The target is a DUF4428 domain-containing protein: MRKVYCDYCGRQAEYVDSKVIYGKSYGMMYLCRNCMAYVGVHKGTDKPLGRLANAELRCWKKRAHAVFDPLWQRGRFRGHRNAAYGWLAQKMGLPVEQTHIGMFDVAQCRKAIHIIENETRGGSSHG

The starting binder is an antibody Fv: VH: QVQLVESGGGVVQPGRSLRLSCAASGFTFFFLSMHWVRQTPDRGLEWVAIIKEGGSKTFYADSVKGRFTISRDNYKNTLYLQMNSLRAEDTAVYFCAREVPFDEDDDFLDYWGQGTLVTVSS VL: DIQMTQSPSTLSASVGDRVTITCRASQSGYIIVAWYQQKPGKAPKLLIYKASNLYTGVPSRFSGSGSGTEFTLTISGLQPDDFVTYYCLQGNQHWTFGQGTKVEIK

The predicted pose of the binder on its target:
Amino acid sequence: MRKVYCDYCGRQAEYVDSKVIYGKSYGMMYLCRNCMAYVGVHKGTDKPLGRLANAELRCWKKRAHAVFDPLWQRGRFRGHRNAAYGWLAQKMGLPVEQTHIGMFDVAQCRKAIHIIENETRGGSSHG
Amino acid sequence: QVQLVESGGGVVQPGRSLRLSCAASGFTFFFLSMHWVRQTPDRGLEWVAIIKEGGSKTFYADSVKGRFTISRDNYKNTLYLQMNSLRAEDTAVYFCAREVPFDEDDDFLDYWGQGTLVTVSS
Amino acid sequence: DIQMTQSPSTLSASVGDRVTITCRASQSGYIIVAWYQQKPGKAPKLLIYKASNLYTGVPSRFSGSGSGTEFTLTISGLQPDDFVTYYCLQGNQHWTFGQGTKVEIK
Repeated sequence: MRKVYCDYCGRQAEYVDSKVIYGKSYGMMYLCRNCMAYVGVHKGTDKPLGRLANAELRCWKKRAHAVFDPLWQRGRFRGHRNAAYGWLAQKMGLPVEQTHIGMFDVAQCRKAIHIIENETRGGSSHG
Repeated sequence: QVQLVESGGGVVQPGRSLRLSCAASGFTFFFLSMHWVRQTPDRGLEWVAIIKEGGSKTFYADSVKGRFTISRDNYKNTLYLQMNSLRAEDTAVYFCAREVPFDEDDDFLDYWGQGTLVTVSS
Repeated sequence: DIQMTQSPSTLSASVGDRVTITCRASQSGYIIVAWYQQKPGKAPKLLIYKASNLYTGVPSRFSGSGSGTEFTLTISGLQPDDFVTYYCLQGNQHWTFGQGTKVEIK
């Protein structure tokens, strides 16, 4: 059985049908009631999408996705999500295996947004 | 079953105050972000305010900032909108709505109340 | 703020028709749209989230598409209950609704 722990308090997160919280099922989640933190799972699996997130982190992850996802959906990395994350890892100074927005904390989300906005606003320098 | 029921609407004079309530049931209210949205026939739907789960943060539309205060009582499972310095253009049906909370990039309202009418007229 | 321009404002159609409603954002960027249905005197109901995902319990005749600045709601095979008003909503940074599209029976 997969064990997932809350990133805020260290307690084991509950694996629950989201219906127990929302009154209607939106699938399974890992939930920490102590920290009001949760994360969904990959379709058809019990694998968490990333770290448990409270309200603040969820807001920052949304912002990070808003600037990053276009890069591989229709931008310079179109069709190449792994290449886009490889580029981001390089810019952030992180190992590639640790560089997914679902795994980021607030500071990492803010840094990623800053990097991506500067790169897209200012354009690439020559040579 | 998920239910949201607004109350507290009525007719008030410009410059007066009014407090709206939204009673929530059928879900764990504490864990969900809650919104107020208003509607008029000529302007359609307009977002007014959000209070994040637990009450951690609030945000307002520019048209109401400084005049309206969103709040929640998590023991009573009730959302509030305190409306001060009311203007004729605040006349609308006011809905409470809850945010879809599951996907980290989903910010959509899945359940709405029936609405309560606020009329601001002299 | 991002403005959402919805078109057409009014659409005349017959039962069984296929109709398309468009929402256009005023600014470029990453925009995610939801679609709502509203019957007279009732609250809006969610149909589509994240531009193209069908909300649970919504009939399969409803579909959404689009990216960038242009998004569409398509109703394939209009039913009598579908002759109501539709709104788009975007919630990236600020929450903005389109002006609405009333679908009327021809």

The heavy chain covers target I21, Y22 and M36 and reaches a helix bearing R58, K62 and H65. The light chain meets that helix around A66, and both chains touch the target loop carrying K24 and Y26. Binder residues are labelled heavy or light and numbered sequentially along each chain; unlabelled residues are the target's. Every structure here is a model, and every effect on binding is computed from it rather than measured.

Round 1. After light Y55E, the binder is predicted to have about the same affinity as the starting design. In CDR-L2, the tyrosine rests against K24 and Y26 and hydrogen-bonds to both. Glutamate trades all this for a salt bridge with K24, apparently an even exchange. The starting design remains the incumbent.

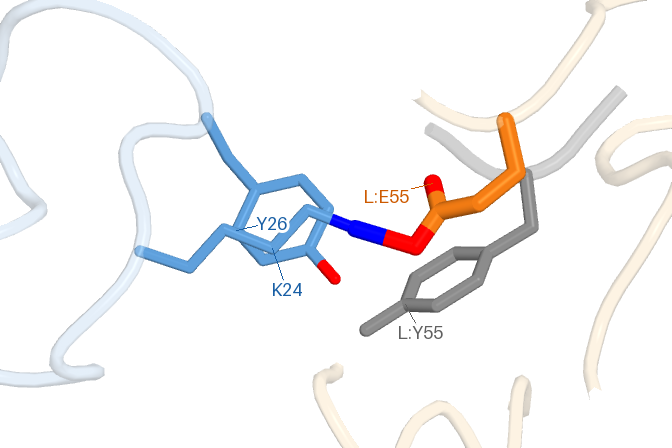
Light Y55E beside target K24 and Y26, with the old side chain gray, the new one orange and target residues blue. Only one of the repeated predictions is pictured each time, with dashes for its possible hydrogen bonds; the discussion ignores those that don't recur across predictions.

Round 2. Next is heavy F31Y + heavy Y111L. Predicted call: reduces binding. In the incumbent, heavy F31 of CDR-H1 nestles among I21, L31 and M36, while heavy Y111 lies against K24. The variant cannot be placed reliably on the target, so its contacts are unknown. A hydroxyl may be unwelcome in that greasy patch, but either swap could be responsible. Both are dropped.

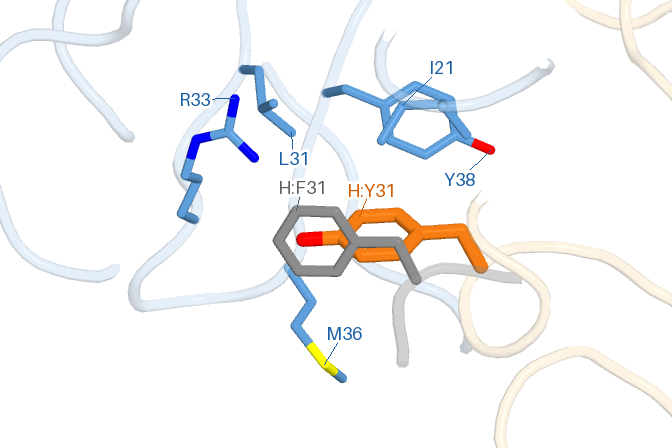
Heavy F31Y with target I21, L31, R33, M36 and Y38.

Round 3. In models of the complex, heavy T28L + heavy D106S binds more favorably than the incumbent. Heavy L28 keeps threonine's packing and backbone hydrogen bond with I21, and also reaches V20. Heavy 106, in CDR-H3, has no consistent partner before or after. Covering more nonpolar surface with leucine is a plausible explanation, though the effects cannot be separated. Both swaps carry forward.

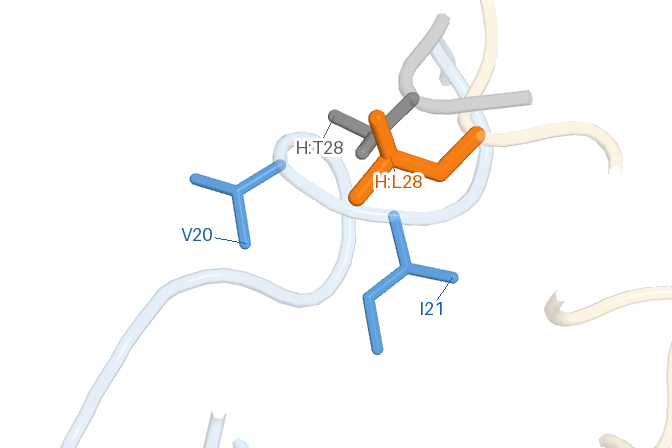
Heavy T28L beside target V20 and I21.

Round 4. With light Y30F, the modelled hold on the target is essentially unchanged. This CDR-L1 tyrosine lies along A66, D69, P70 and Q73, and phenylalanine retains only A66 and P70. The ring's nonpolar contacts seem to matter more than anything the hydroxyl adds. The incumbent stays.

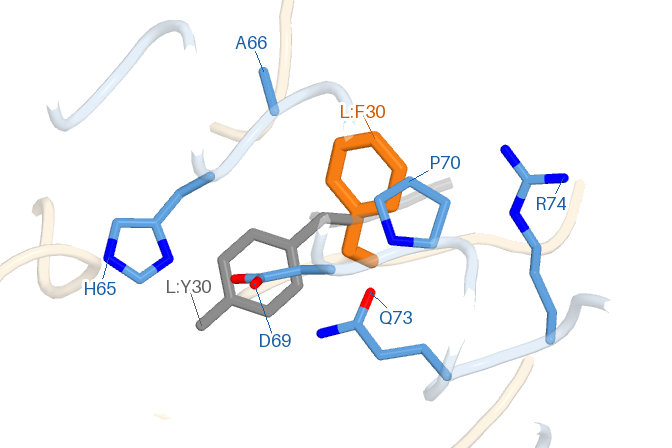
Light Y30F near target A66, D69, P70 and Q73.

Round 5. Relative to the incumbent, light N92Y is predicted to favor complex formation. The CDR-L3 asparagine only grazes A66, whereas tyrosine sits against it. Alanine's small side chain probably leaves room for a ring to lie on the helix. The gain comes despite a lost salt bridge between heavy E99 and K62, and the swap is kept.

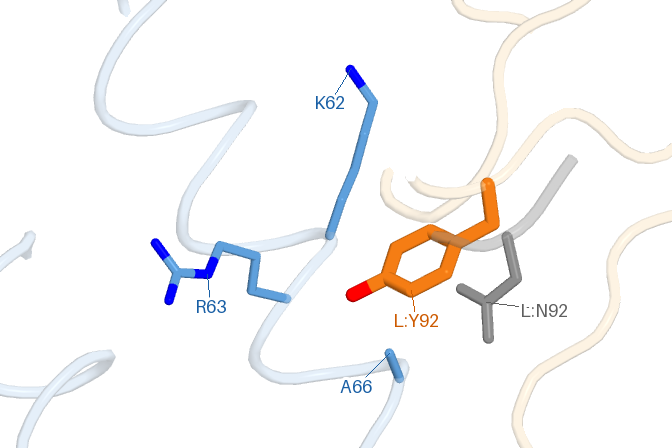
Light N92Y with target K62, R63 and A66.

Round 6. After heavy S106E, the binder is expected to show a large loss in affinity. Serine brushes K62, glutamate finds no lasting contact, and light Y30 comes away from H65. These small changes do not explain so large a drop, although another charge may disturb an already acidic CDR-H3. Serine stays.

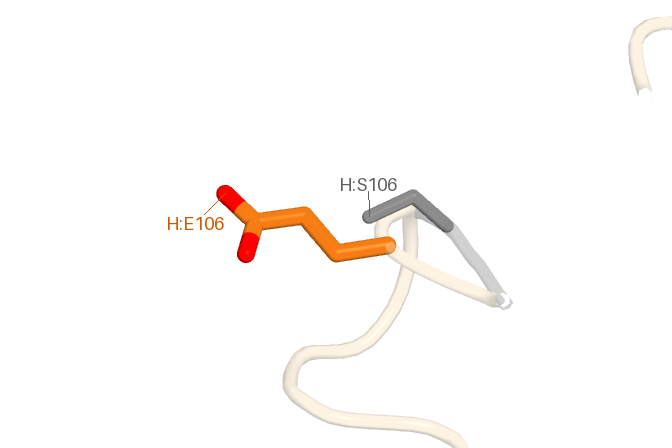
Heavy S106E, with no target residue near enough to draw.

Round 7. Looking at heavy R98L + heavy D107Y today. Predicted call: sharply reduces binding. Heavy R98 lies against Y22 and hydrogen-bonds to its backbone, while leucine hardly reaches it. Heavy Y107 still touches K62 but cannot make aspartate's salt bridge, and light Y55 stops packing against Y26. New contacts (heavy F31 with Y38, heavy L32 with I21, light Y92 with R63) evidently do not compensate. Neither swap is kept.

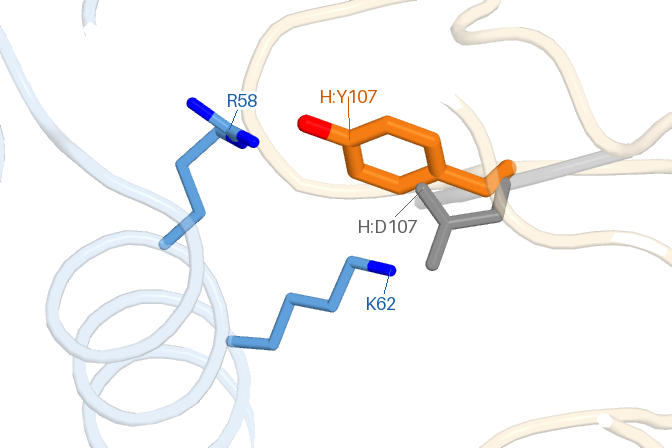
Heavy D107Y beside target R58 and K62.

Round 8. In the modelled complex, heavy R98M binds far less favorably than the incumbent. Methionine's side chain cannot donate arginine's hydrogen bond to the Y22 backbone and makes only glancing contact there. Light Y55 also loses its hydrogen bond and packing with Y26. Arginine appears to organize this corner of the interface, and its removal could account for the previous round too. Heavy R98 stays.

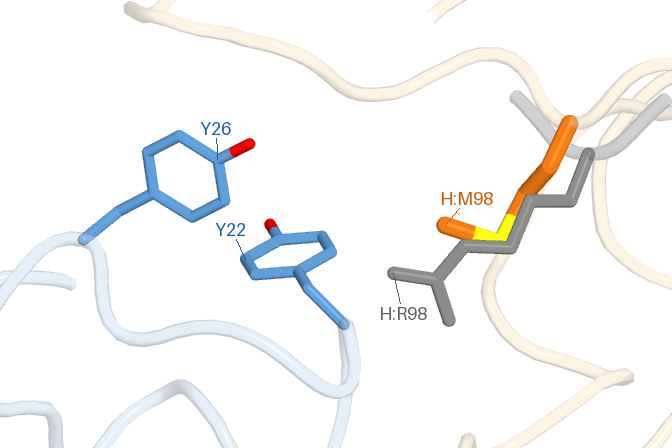
Heavy R98M with target Y22 and Y26.

Round 9. With heavy F30H + light Y92F, the predicted hold on the target tightens. Heavy H30 rests on M36 as phenylalanine does in the incumbent. Light F92 keeps A66 and adds contact with K62, while heavy F31 picks up Y38. Both swaps preserve a flat ring and the packing is broader, which may explain the gain, but neither earns separate credit. The pair joins the incumbent.

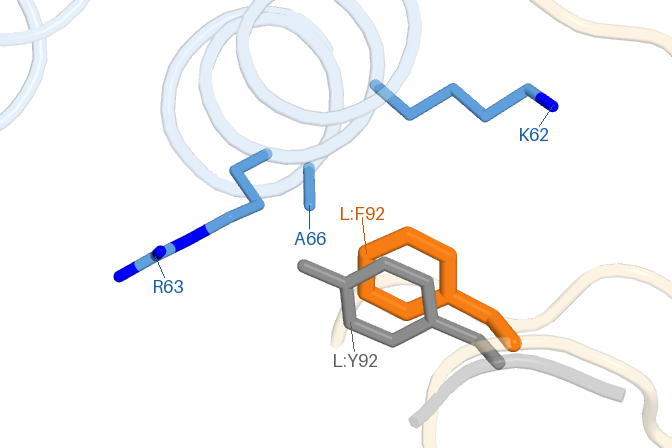
Light Y92F near target K62, R63 and A66.

Round 10. Relative to the incumbent, heavy H30S + light G29V is computed to strongly disfavor complex formation. Serine all but loses histidine's contact with M36, and valine gives up the backbone hydrogen bond between light G29 and R74. Heavy E104 also loses its bond to the G102 backbone, and light F92 leaves K62. Serine may be too short, or valine may restrict a loop shape that glycine allows. Both are discarded.

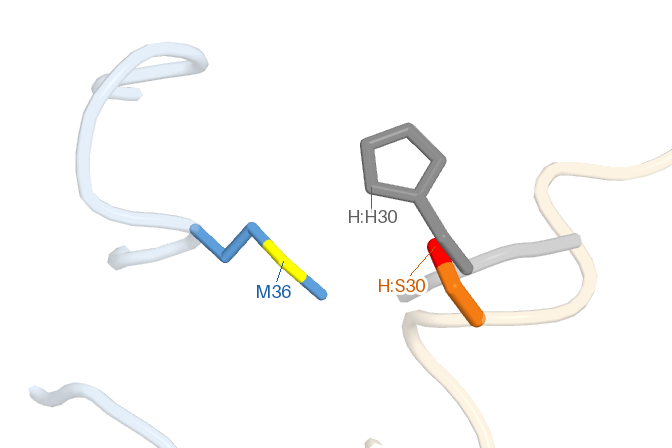
Heavy H30S beside target M36.

Round 11. After heavy D107S, predicted affinity is roughly level with the incumbent's. Aspartate's packing and salt bridge with K62 give way to a hydrogen bond from serine. A neutral polar partner seems sufficient for this lysine, so the lost salt bridge is an unlikely explanation for round 7. With no gain, heavy D107 stays.

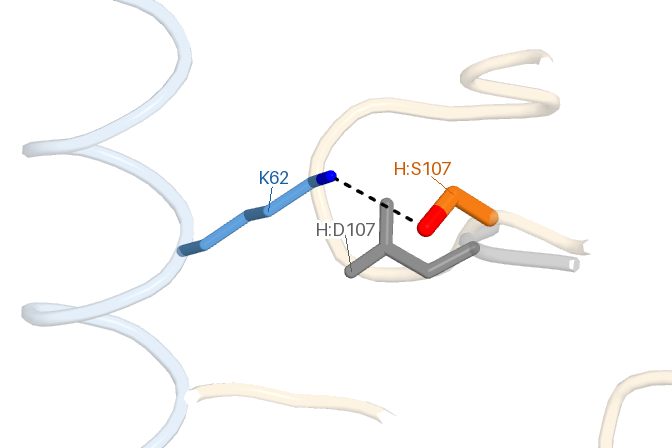
Heavy D107S beside target K62.

Round 12. Now heavy D105S + light G91E. Predicted call: enhances binding. Heavy S105 settles against H65, where aspartate has no stable contact. Light 91 makes no sustained target contact as either residue. Meanwhile heavy E104 stops packing against H65, and heavy F31 leaves Y38. Removing a charge from CDR-H3 may help it sit on the helix, but the contacts do not settle the cause. Both swaps carry forward.

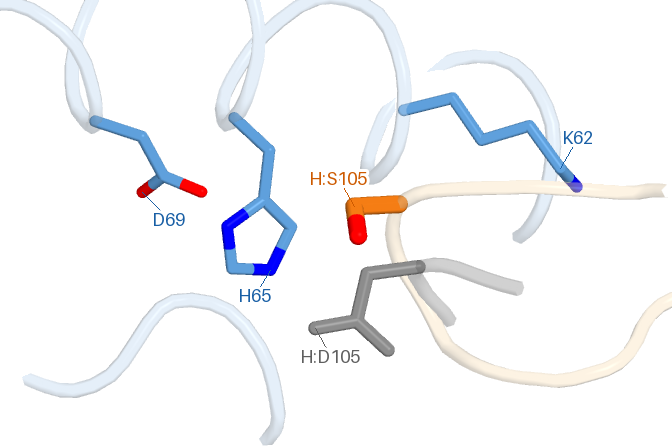
Heavy D105S with target K62, H65 and D69.

Round 13. With heavy E104D + light G29V, the modelled hold loosens greatly. Heavy E104 lies against K61, forms a salt bridge with it, and hydrogen-bonds to H65 and the G102 backbone. The shorter aspartate keeps only the packing with K61. Light V29 loses glycine's now marginal contact with R74. Lost reach could matter, but light G29V also features in the large loss of round 10. The incumbent stands.

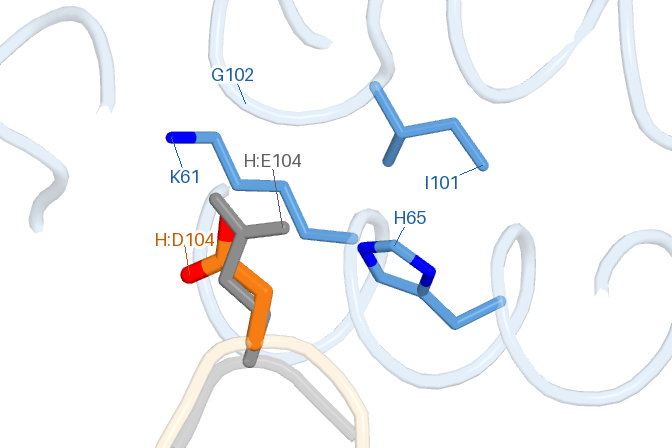
Heavy E104D with target K61, H65, I101 and G102.

Round 14. Relative to the incumbent, heavy E53P + heavy E104D is predicted to leave complex formation about the same. In CDR-H2, proline keeps the contact with A55 but gives up the R58 salt bridge. Heavy D104 lacks glutamate's K61 salt bridge and G102 bond, yet here it touches K61 and H65, hydrogen-bonds to H65 and pairs backbone to backbone with K62. Heavy F31 gains Y38, and heavy P101 gains R58. Aspartate is thus tolerable in this setting, which shifts suspicion for round 13 toward light G29V. Neither swap is adopted.

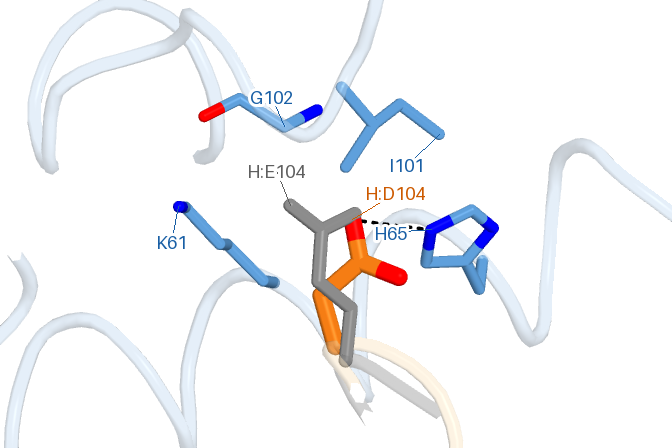
Heavy E104D among target K61, H65, I101 and G102.

Round 15. In models of the complex, heavy F31K + heavy V100P binds far less favorably than the incumbent. Heavy F31 covers I21 and M36, and heavy V100 rests against Y22 and Y26. The variant yields no trustworthy arrangement from which to read new contacts. Lysine may bring charge into a nonpolar patch, and proline may distort CDR-H3. Both are dropped.

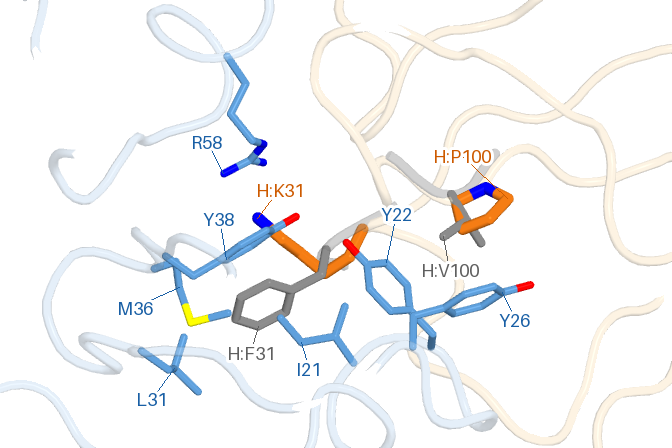
Heavy F31K + heavy V100P with target I21, Y22, Y26, L31, M36 and Y38.

The best design is the incumbent from round 12, predicted to bind far better than the start. Its net changes are heavy T28L + heavy F30H + heavy D105S + heavy D106S + light G91E + light N92F.

Its sequence: VH: QVQLVESGGGVVQPGRSLRLSCAASGFLFHFLSMHWVRQTPDRGLEWVAIIKEGGSKTFYADSVKGRFTISRDNYKNTLYLQMNSLRAEDTAVYFCAREVPFDESSDFLDYWGQGTLVTVSS VL: DIQMTQSPSTLSASVGDRVTITCRASQSGYIIVAWYQQKPGKAPKLLIYKASNLYTGVPSRFSGSGSGTEFTLTISGLQPDDFVTYYCLQEFQHWTFGQGTKVEIK

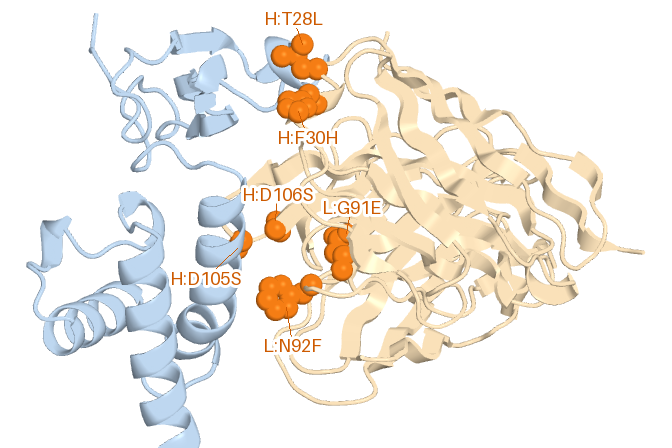
The whole final complex, target pale blue and binder pale orange, with side chains that differ from the start as orange spheres.

The predictions favor a binder that covers V20, I21 and M36 with nonpolar or flat side chains: leucine at heavy 28, a ring such as histidine at heavy 30, and phenylalanine at heavy 31, all inferred from paired swaps. Single swaps give firmer support to arginine at heavy 98, bonded to the Y22 backbone, and an aromatic ring at light 92, against A66. Along the helix, the favored design pairs an acid at heavy 104 with small, neutral serines at heavy 105 and 106. There is latitude at light 30 (tyrosine or phenylalanine), light 55 (tyrosine or glutamate) and heavy 107 (aspartate or serine).

The models argue against a hydrophobic replacement for heavy R98 and against glutamate at heavy 106, however basic the target's helix looks. Less certainly, since none is tested alone, they also disfavor valine at light 29, serine at heavy 30, tyrosine or lysine at heavy 31, and proline at heavy 100.